User: The target is the reactive intermediate/imine deaminase from Spiroplasma sp. ChiS: MSKKIISTHLAPKAIGSYSQAFKIGNFLYVSGQLPLDPTTMMIEGTTITEQAKCPLENLKAIVQSAGYSLTDVIKVNIFLKDINDFPAMNEVYQKYFTENFPARSAVAVSNFPKNALVEIEAIGSLREEN

The starting binder is a nanobody: QVQLQESGGGLVQAGGSLKLSCTASGLTISTNYVGWFRQIARKKREFVASIDPGDGITNYLDSVKGRFIISRDDAKNTLYLQMNSLKPEDTAVYYCAAIDPDPSYGFGSPWAYWGQGTQVTVSS

A model of the two together, with the target as the first chain:
Amino acid sequence: MSKKIISTHLAPKAIGSYSQAFKIGNFLYVSGQLPLDPTTMMIEGTTITEQAKCPLENLKAIVQSAGYSLTDVIKVNIFLKDINDFPAMNEVYQKYFTENFPARSAVAVSNFPKNALVEIEAIGSLREEN
Amino acid sequence: QVQLQESGGGLVQAGGSLKLSCTASGLTISTNYVGWFRQIARKKREFVASIDPGDGITNYLDSVKGRFIISRDDAKNTLYLQMNSLKPEDTAVYYCAAIDPDPSYGFGSPWAYWGQGTQVTVSS
Repeated sequence: MSKKIISTHLAPKAIGSYSQAFKIGNFLYVSGQLPLDPTTMMIEGTTITEQAKCPLENLKAIVQSAGYSLTDVIKVNIFLKDINDFPAMNEVYQKYFTENFPARSAVAVSNFPKNALVEIEAIGSLREEN
Repeated sequence: QVQLQESGGGLVQAGGSLKLSCTASGLTISTNYVGWFRQIARKKREFVASIDPGDGITNYLDSVKGRFIISRDDAKNTLYLQMNSLKPEDTAVYYCAAIDPDPSYGFGSPWAYWGQGTQVTVSS
């Protein structure tokens, strides 16, 4: 199977020893998306509602650059600084995943980069045509 | 050891121009994500401009677009900020900054390297 690195300027650049996403066969593996603005590379907002849109928009941009859509996402992992933020995060999340919902895990983690409240990673799969 | 040194700050009248320089040691400006931030008194540092390594794509704070120009001189390992049509609201300490090319999780912004800053004061 051939491997393809996916990169777009519409999402935060991969800094360090990782790629924004990797495509192998019909599967797309998207690195965890922090609430970093792709232009400033800064985390904006202080509440989960303020922050949650950004990683979802970053995910959407990466998926679209690879020729996928959010409806092609089959697995989402959500990492939260505080599990009590789940309801507010979920209200934002529901605006992006409206039907044919991916498999999902949501858990709290012991630590994040300073000021980050959420990180979202995903796996996409295209239906084979022909 | 990464060191960034700003210069070129000063007092300038509104409508005037100023060019800031940032020299780097321990880091190659052309292969790193570098930029300018500013800190207005008693406020958080804010992004002003950046230039991407390699392709040189530039990004600007909306309020400075068309007035400020970020550039670099690869031979001198120097980052510049040309500031035109200066306004009193541009008065701030200006910082040169670079992203850690080998980042670690657990701390804030990937912007890990900072200069000491240079004062720009725009009088009316």

Where does it sit?

Reply: On target loops that include H9, K13, I15, the stretch T39 to M42, and N111 to K114. Nothing here is measured in a lab: the structures are computed, and each effect is judged by how a prediction model rates the interface. Numbering is sequential along each chain, not an antibody scheme. Substitutions are always in the binder, and each variant is compared with the reference, the best design so far.

User: What does N59G+S109R do?

Reply: Predicted binding is weaker. Originally, CDR2's N59 rests against target T39, and CDR3's S109 grazes target M41 and M42. The variant cannot be placed reliably, so its contacts offer no explanation.

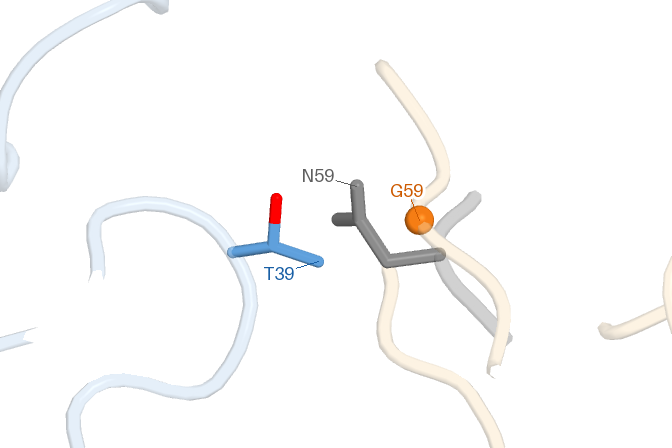
N59G near target T39, with the old side chain gray, the new one orange and target residues blue. Dashes in these pictures mark polar contacts in a single prediction; the description keeps to bonds found in a majority of the models.

User: And D52E+P103K+W111L?

Reply: It underperforms badly in silico, with no trustworthy pose. In the reference, D52 forms a salt bridge with target K13, P103 lies against target I15 and G16, and W111 hydrogen-bonds to target T40's backbone. Disturbing any of these could be responsible.

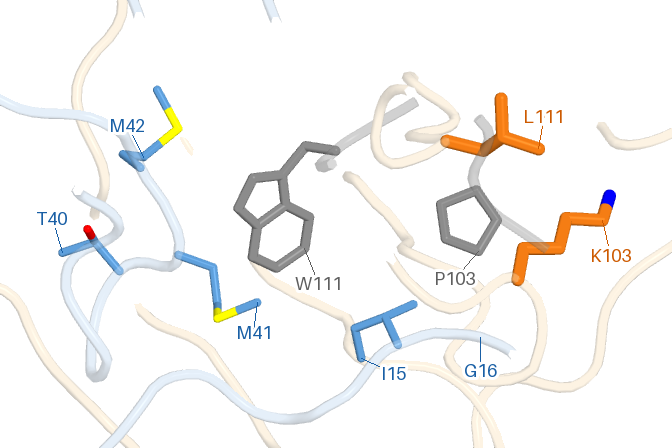
W111L and P103K laid onto the earlier pose, with target I15, G16 and T40 to M42.

User: What about G106K alone?

Reply: The predicted effect is neutral. This CDR3 glycine skims target P113 and K114, and lysine only skims K114, suggesting a peripheral position with room to spare.

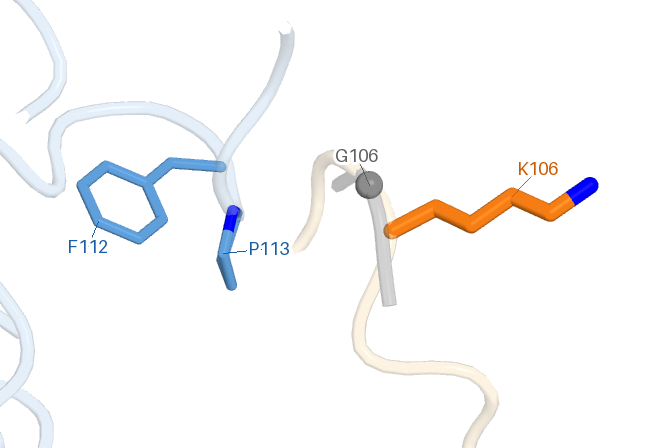
G106K beside target F112 and P113.

User: How does I57H+S104R+S109D fare?

Reply: It outperforms in silico and becomes the reference. Like isoleucine, H57 leans on target H9, while position 104 stays free of stable contacts. Position 109 moves from target M41 and M42 to the edge of target K114, where an acid plausibly suits the positive charge. Elsewhere, binder Y33 gains a hydrogen bond to target K13's backbone, and binder D55 a salt bridge to its side chain. No single substitution can take the credit.

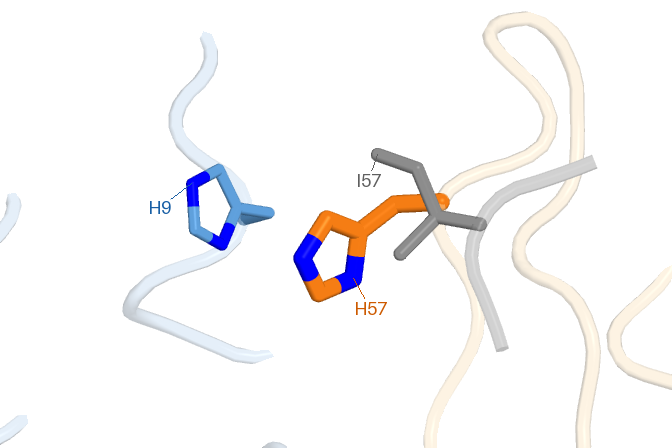
I57H beside target H9.

User: What happens with Y33D+S50N+D52E?

Reply: Predicted binding is much weaker. CDR1's Y33 lies against target K13, I15 and M41, whereas D33 offers only a salt bridge to K13. N50 loses serine's light touch on target T39, and E52 hardly reaches K13. The pose shifts, and binder D55 and H57 lose their contacts. The new charge pair apparently cannot compensate.

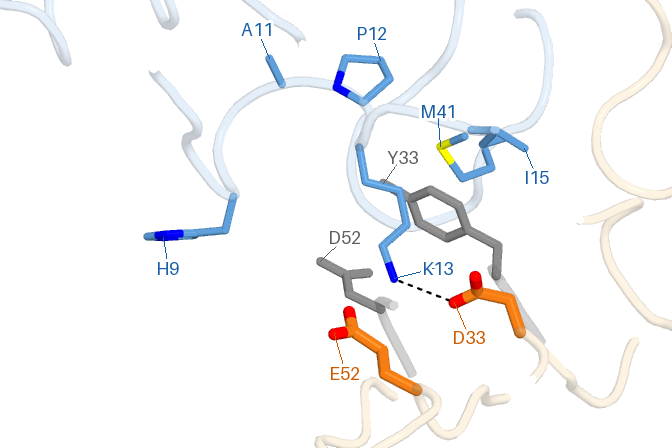
Y33D and D52E with target H9, K13, I15 and M41.

User: And Y33Q+S50H?

Reply: The predicted effect is strongly negative. H50 reaches further than serine, hydrogen-bonding to target T39's backbone and pressing on target T40, but Q33 retains just a trace of contact with target K13. Either lost tyrosine packing or the added bulk at 50 may be the cost.

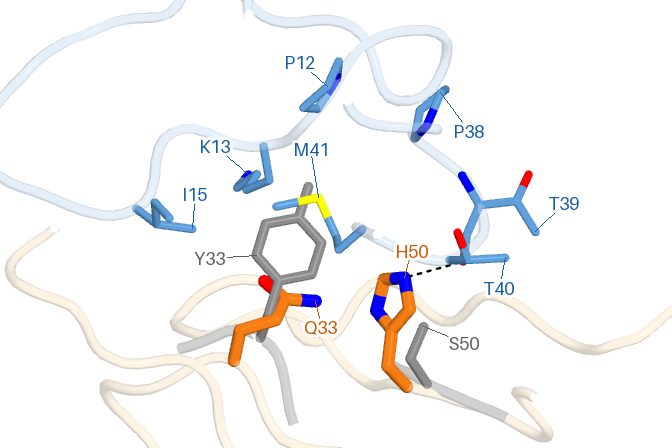
Y33Q and S50H with target K13, I15, T39, T40 and M41.

User: What does Y33L do by itself?

Reply: Predicted binding is essentially unchanged. Leucine only brushes target K13 and M41, and binder D55's salt bridge disappears too. The contacts don't explain this tolerance, but the aromatic ring seems replaceable by another hydrophobic group.

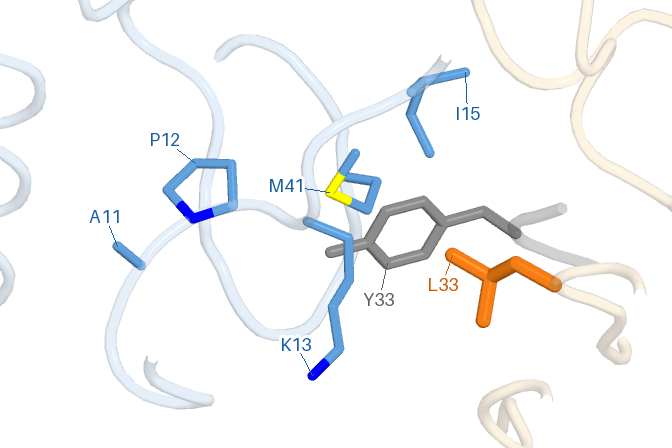
Y33L with target K13, I15 and M41.

User: How about Y33E+F107Y?

Reply: This variant underperforms in silico. E33 pairs with target K13 but gives up target I15 and M41. In CDR3, F107 sits against target N111 and F112, with a backbone hydrogen bond to target K114; Y107 instead meets target L34 and P113, and the pose shifts. A charge may suit the partly hydrophobic surface facing 33 poorly, though neither substitution is isolated.

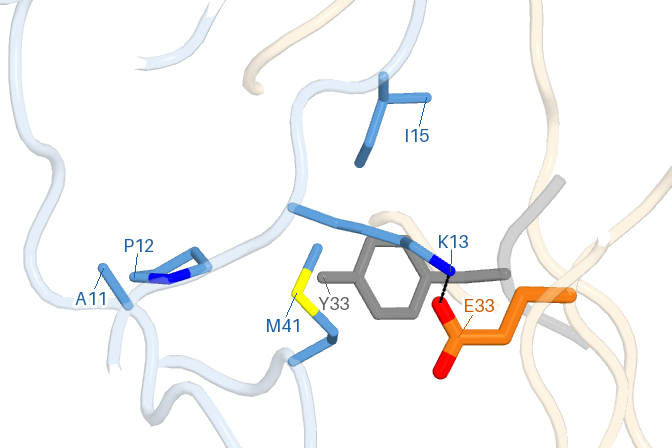
Y33E with target K13, I15 and M41.

User: And F107P?

Reply: It performs on a par with the reference in silico. Proline trades phenylalanine's contacts for faint ones with target L34 and P113, and binder Y33 loses its hold on target K13 and I15. Why this costs so little is unclear.

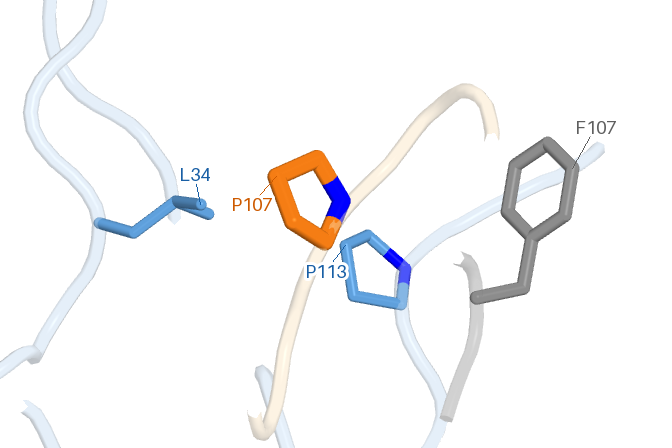
F107P near target L34 and P113, with the old binder laid onto the new pose.

User: What does P110I do?

Reply: Predicted binding is stronger, and this becomes the reference. The CDR3 proline contacts target L36, while isoleucine spans both L36 and P113. Neighboring binder D109 also gains a salt bridge with target K114. The branched, nonpolar side chain probably fills this hydrophobic patch better and may help position the acid.

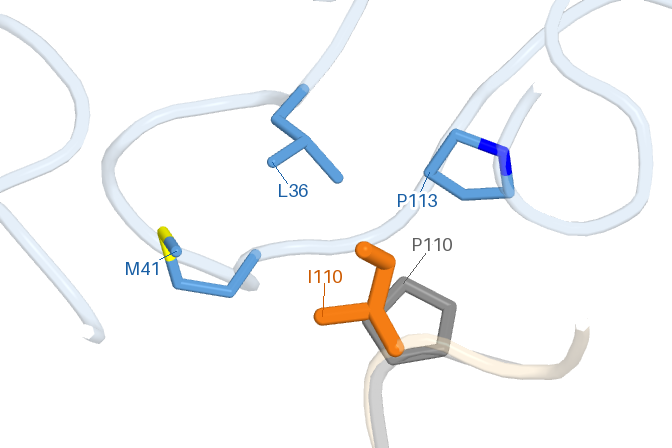
P110I with target L36, M41 and P113.

User: What about D52S?

Reply: The predicted effect is negligible. Serine gives up aspartate's salt bridge and packing with target K13, barely reaching it. Binder D55 also pairs with that lysine, which may make D52 redundant.

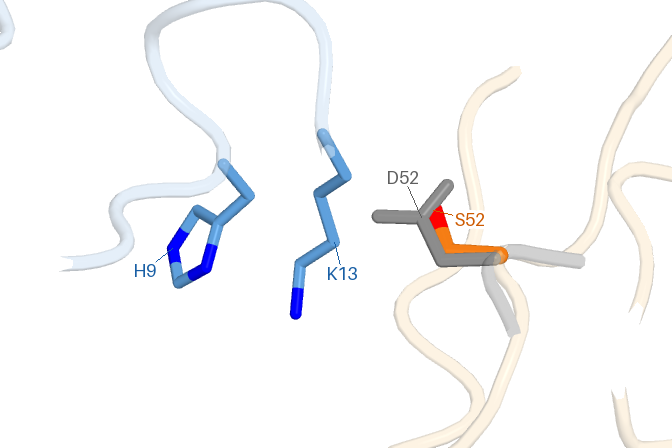
D52S with target H9 and K13.

User: And Y33D+D52I?

Reply: It underperforms by a wide margin in silico. D33 loses tyrosine's hydrogen bond and packing, merely grazing target K13. I52 lies against that lysine without pairing its charge, and binder D55 turns from K13 to target H9. Since serine is tolerated at 52, Y33D is a plausible culprit, although isoleucine may contribute.

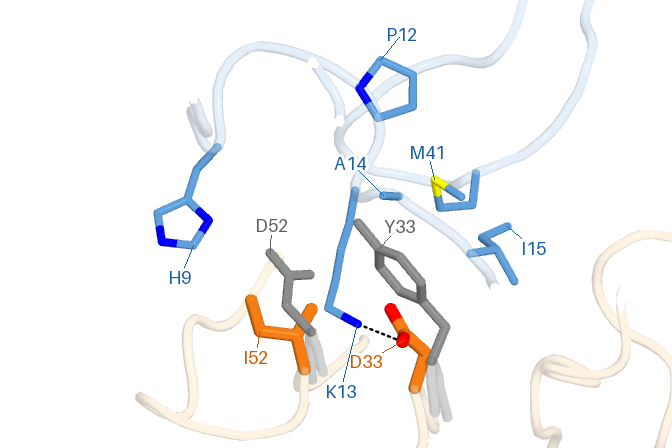
Y33D and D52I with target H9, K13, I15 and M41.

User: How does P53D+G106S fare?

Reply: The predicted effect is positive, making this the new reference. CDR2's P53 only skirts target K13 and A14, whereas D53 forms a salt bridge with K13. Binder D55 swaps that lysine for a hydrogen bond to target H9, and binder Y33 loses its backbone bond. S106, like glycine, just brushes target F112 and P113. D53 looks the likelier contributor, but is not tested alone.

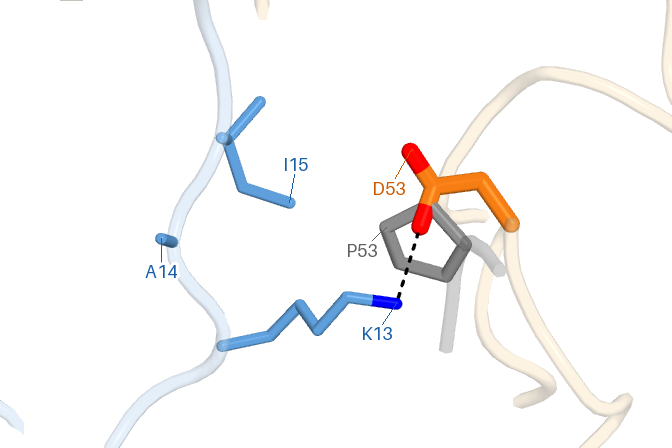
P53D with target K13, A14 and I15.

User: What about I29V+D52S?

Reply: Predicted binding stays about level. CDR1 position 29 has no lasting target contact either way. S52 touches target K13 without aspartate's salt bridge, and binder D55 returns from target H9 to K13, apparently filling in.

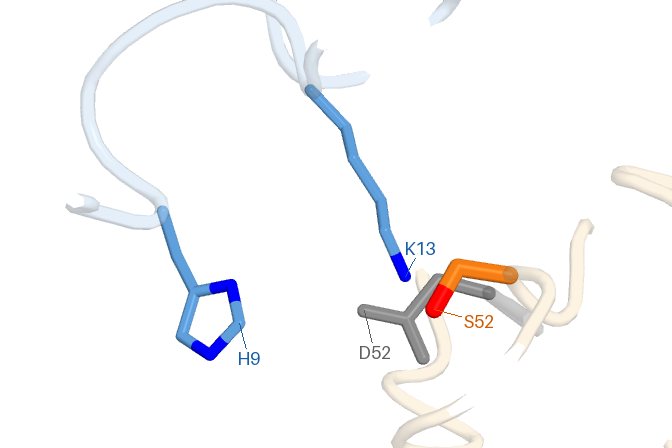
D52S beside target H9 and K13.

User: And N59D+S106W+W111F?

Reply: Predicted binding is far weaker. D59 keeps asparagine's contact with target T39, and W106 adds packing on target L34 and P113. F111 still meets target M41 but lacks tryptophan's ring NH, and the hydrogen bonds to the backbone of target T40 and M41 vanish. Binder G108 and D109 also release target K114. These lost polar contacts may outweigh the added packing.

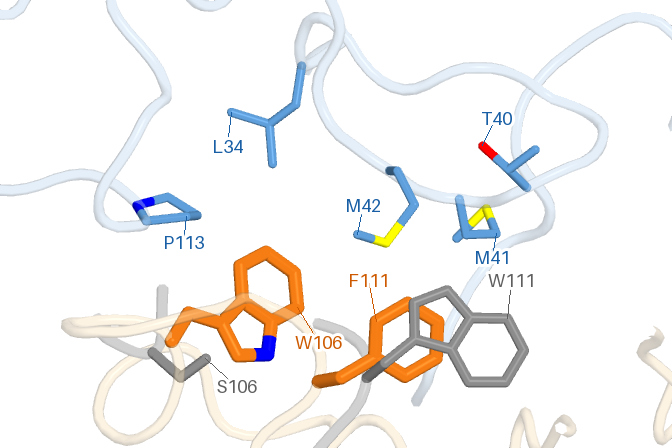
W111F and S106W with target L34, T40 to M42 and P113.

User: What does D100E+Y105L do?

Reply: In silico, it matches the reference. Either acid at 100 scarcely touches target I15, and neither residue at 105 holds a contact. Binder R104 gains packing on target L34 and a salt bridge with target E119, without evident benefit.

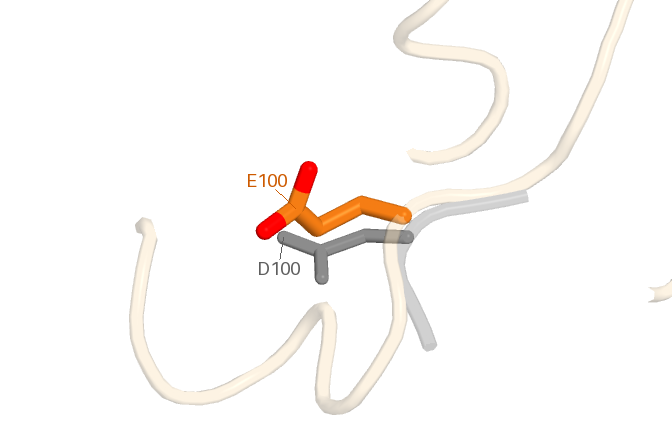
D100E, with no target residue close enough to draw.

User: And D52S+Y105L?

Reply: The predicted effect is neutral. Position 52 loses its salt bridge with target K13, and binder D55 again leaves target H9 to supply one. Position 105 stays out of contact, while binder R104 picks up hydrogen bonds to target Y18 and G32.

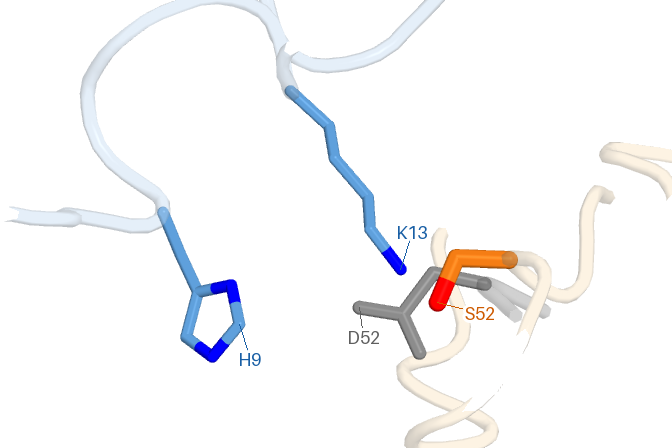
D52S near target H9 and K13.

User: What about F107N?

Reply: Predicted binding hardly changes. A backbone hydrogen bond with target F112 replaces phenylalanine's packing on target N111 and F112, and binder D109 loses its salt bridge. As with proline, the ring appears dispensable.

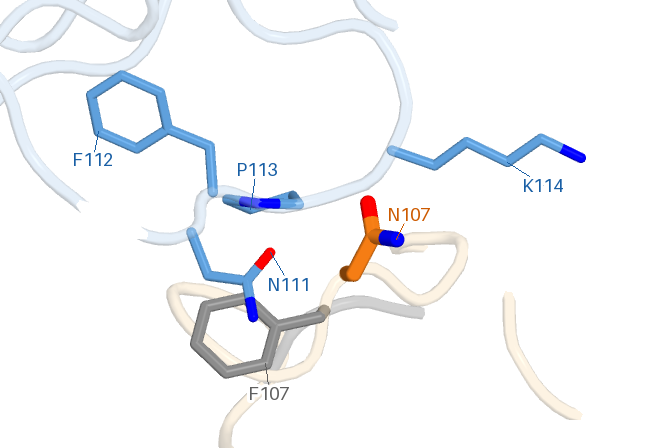
F107N with target N111 to K114.

User: Which design is best overall?

Reply: The one carrying I57H+S104R+S109D, P110I and P53D+G106S. It far outperforms the start in silico, with a confidently modelled interface: QVQLQESGGGLVQAGGSLKLSCTASGLTISTNYVGWFRQIARKKREFVASIDDGDGHTNYLDSVKGRFIISRDDAKNTLYLQMNSLKPEDTAVYYCAAIDPDPRYSFGDIWAYWGQGTQVTVSS

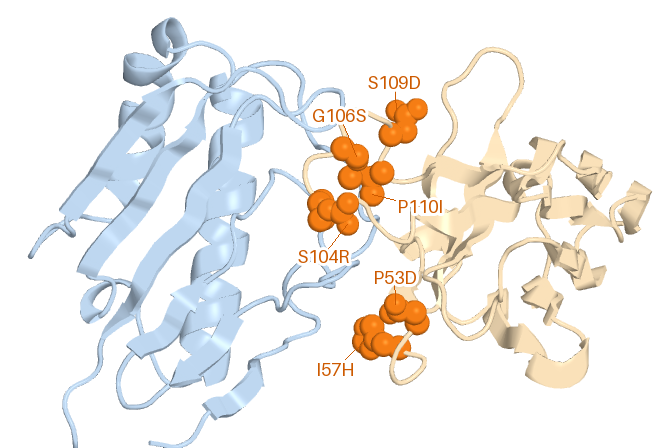
The final complex, with the target pale blue, the binder pale orange and side chains that differ from the start as orange spheres.

User: So what does this target want from a binder?

Reply: The predictions favor acids facing its two lysines: binder D52, D53 and D55 share the work around target K13, with D52 replaceable by serine, and binder D109 meets target K114. Between them, they favor hydrophobic side chains: tyrosine or leucine at binder 33, and I99, toward target I15 and M41, and isoleucine at binder 110 near target L36 and P113, the only gain traced to one substitution. Binder W111 bonds to the backbone of target T40 and M41, while binder H57 meets target H9, and framework F37 and F47 cover target M42, T39 and T40.

Binder 105 and 107 tolerate the replacements above except possibly tyrosine at 107. The predictions caution against acids or glutamine at 33 and against replacing W111 or N59, though all that evidence comes from combined substitutions.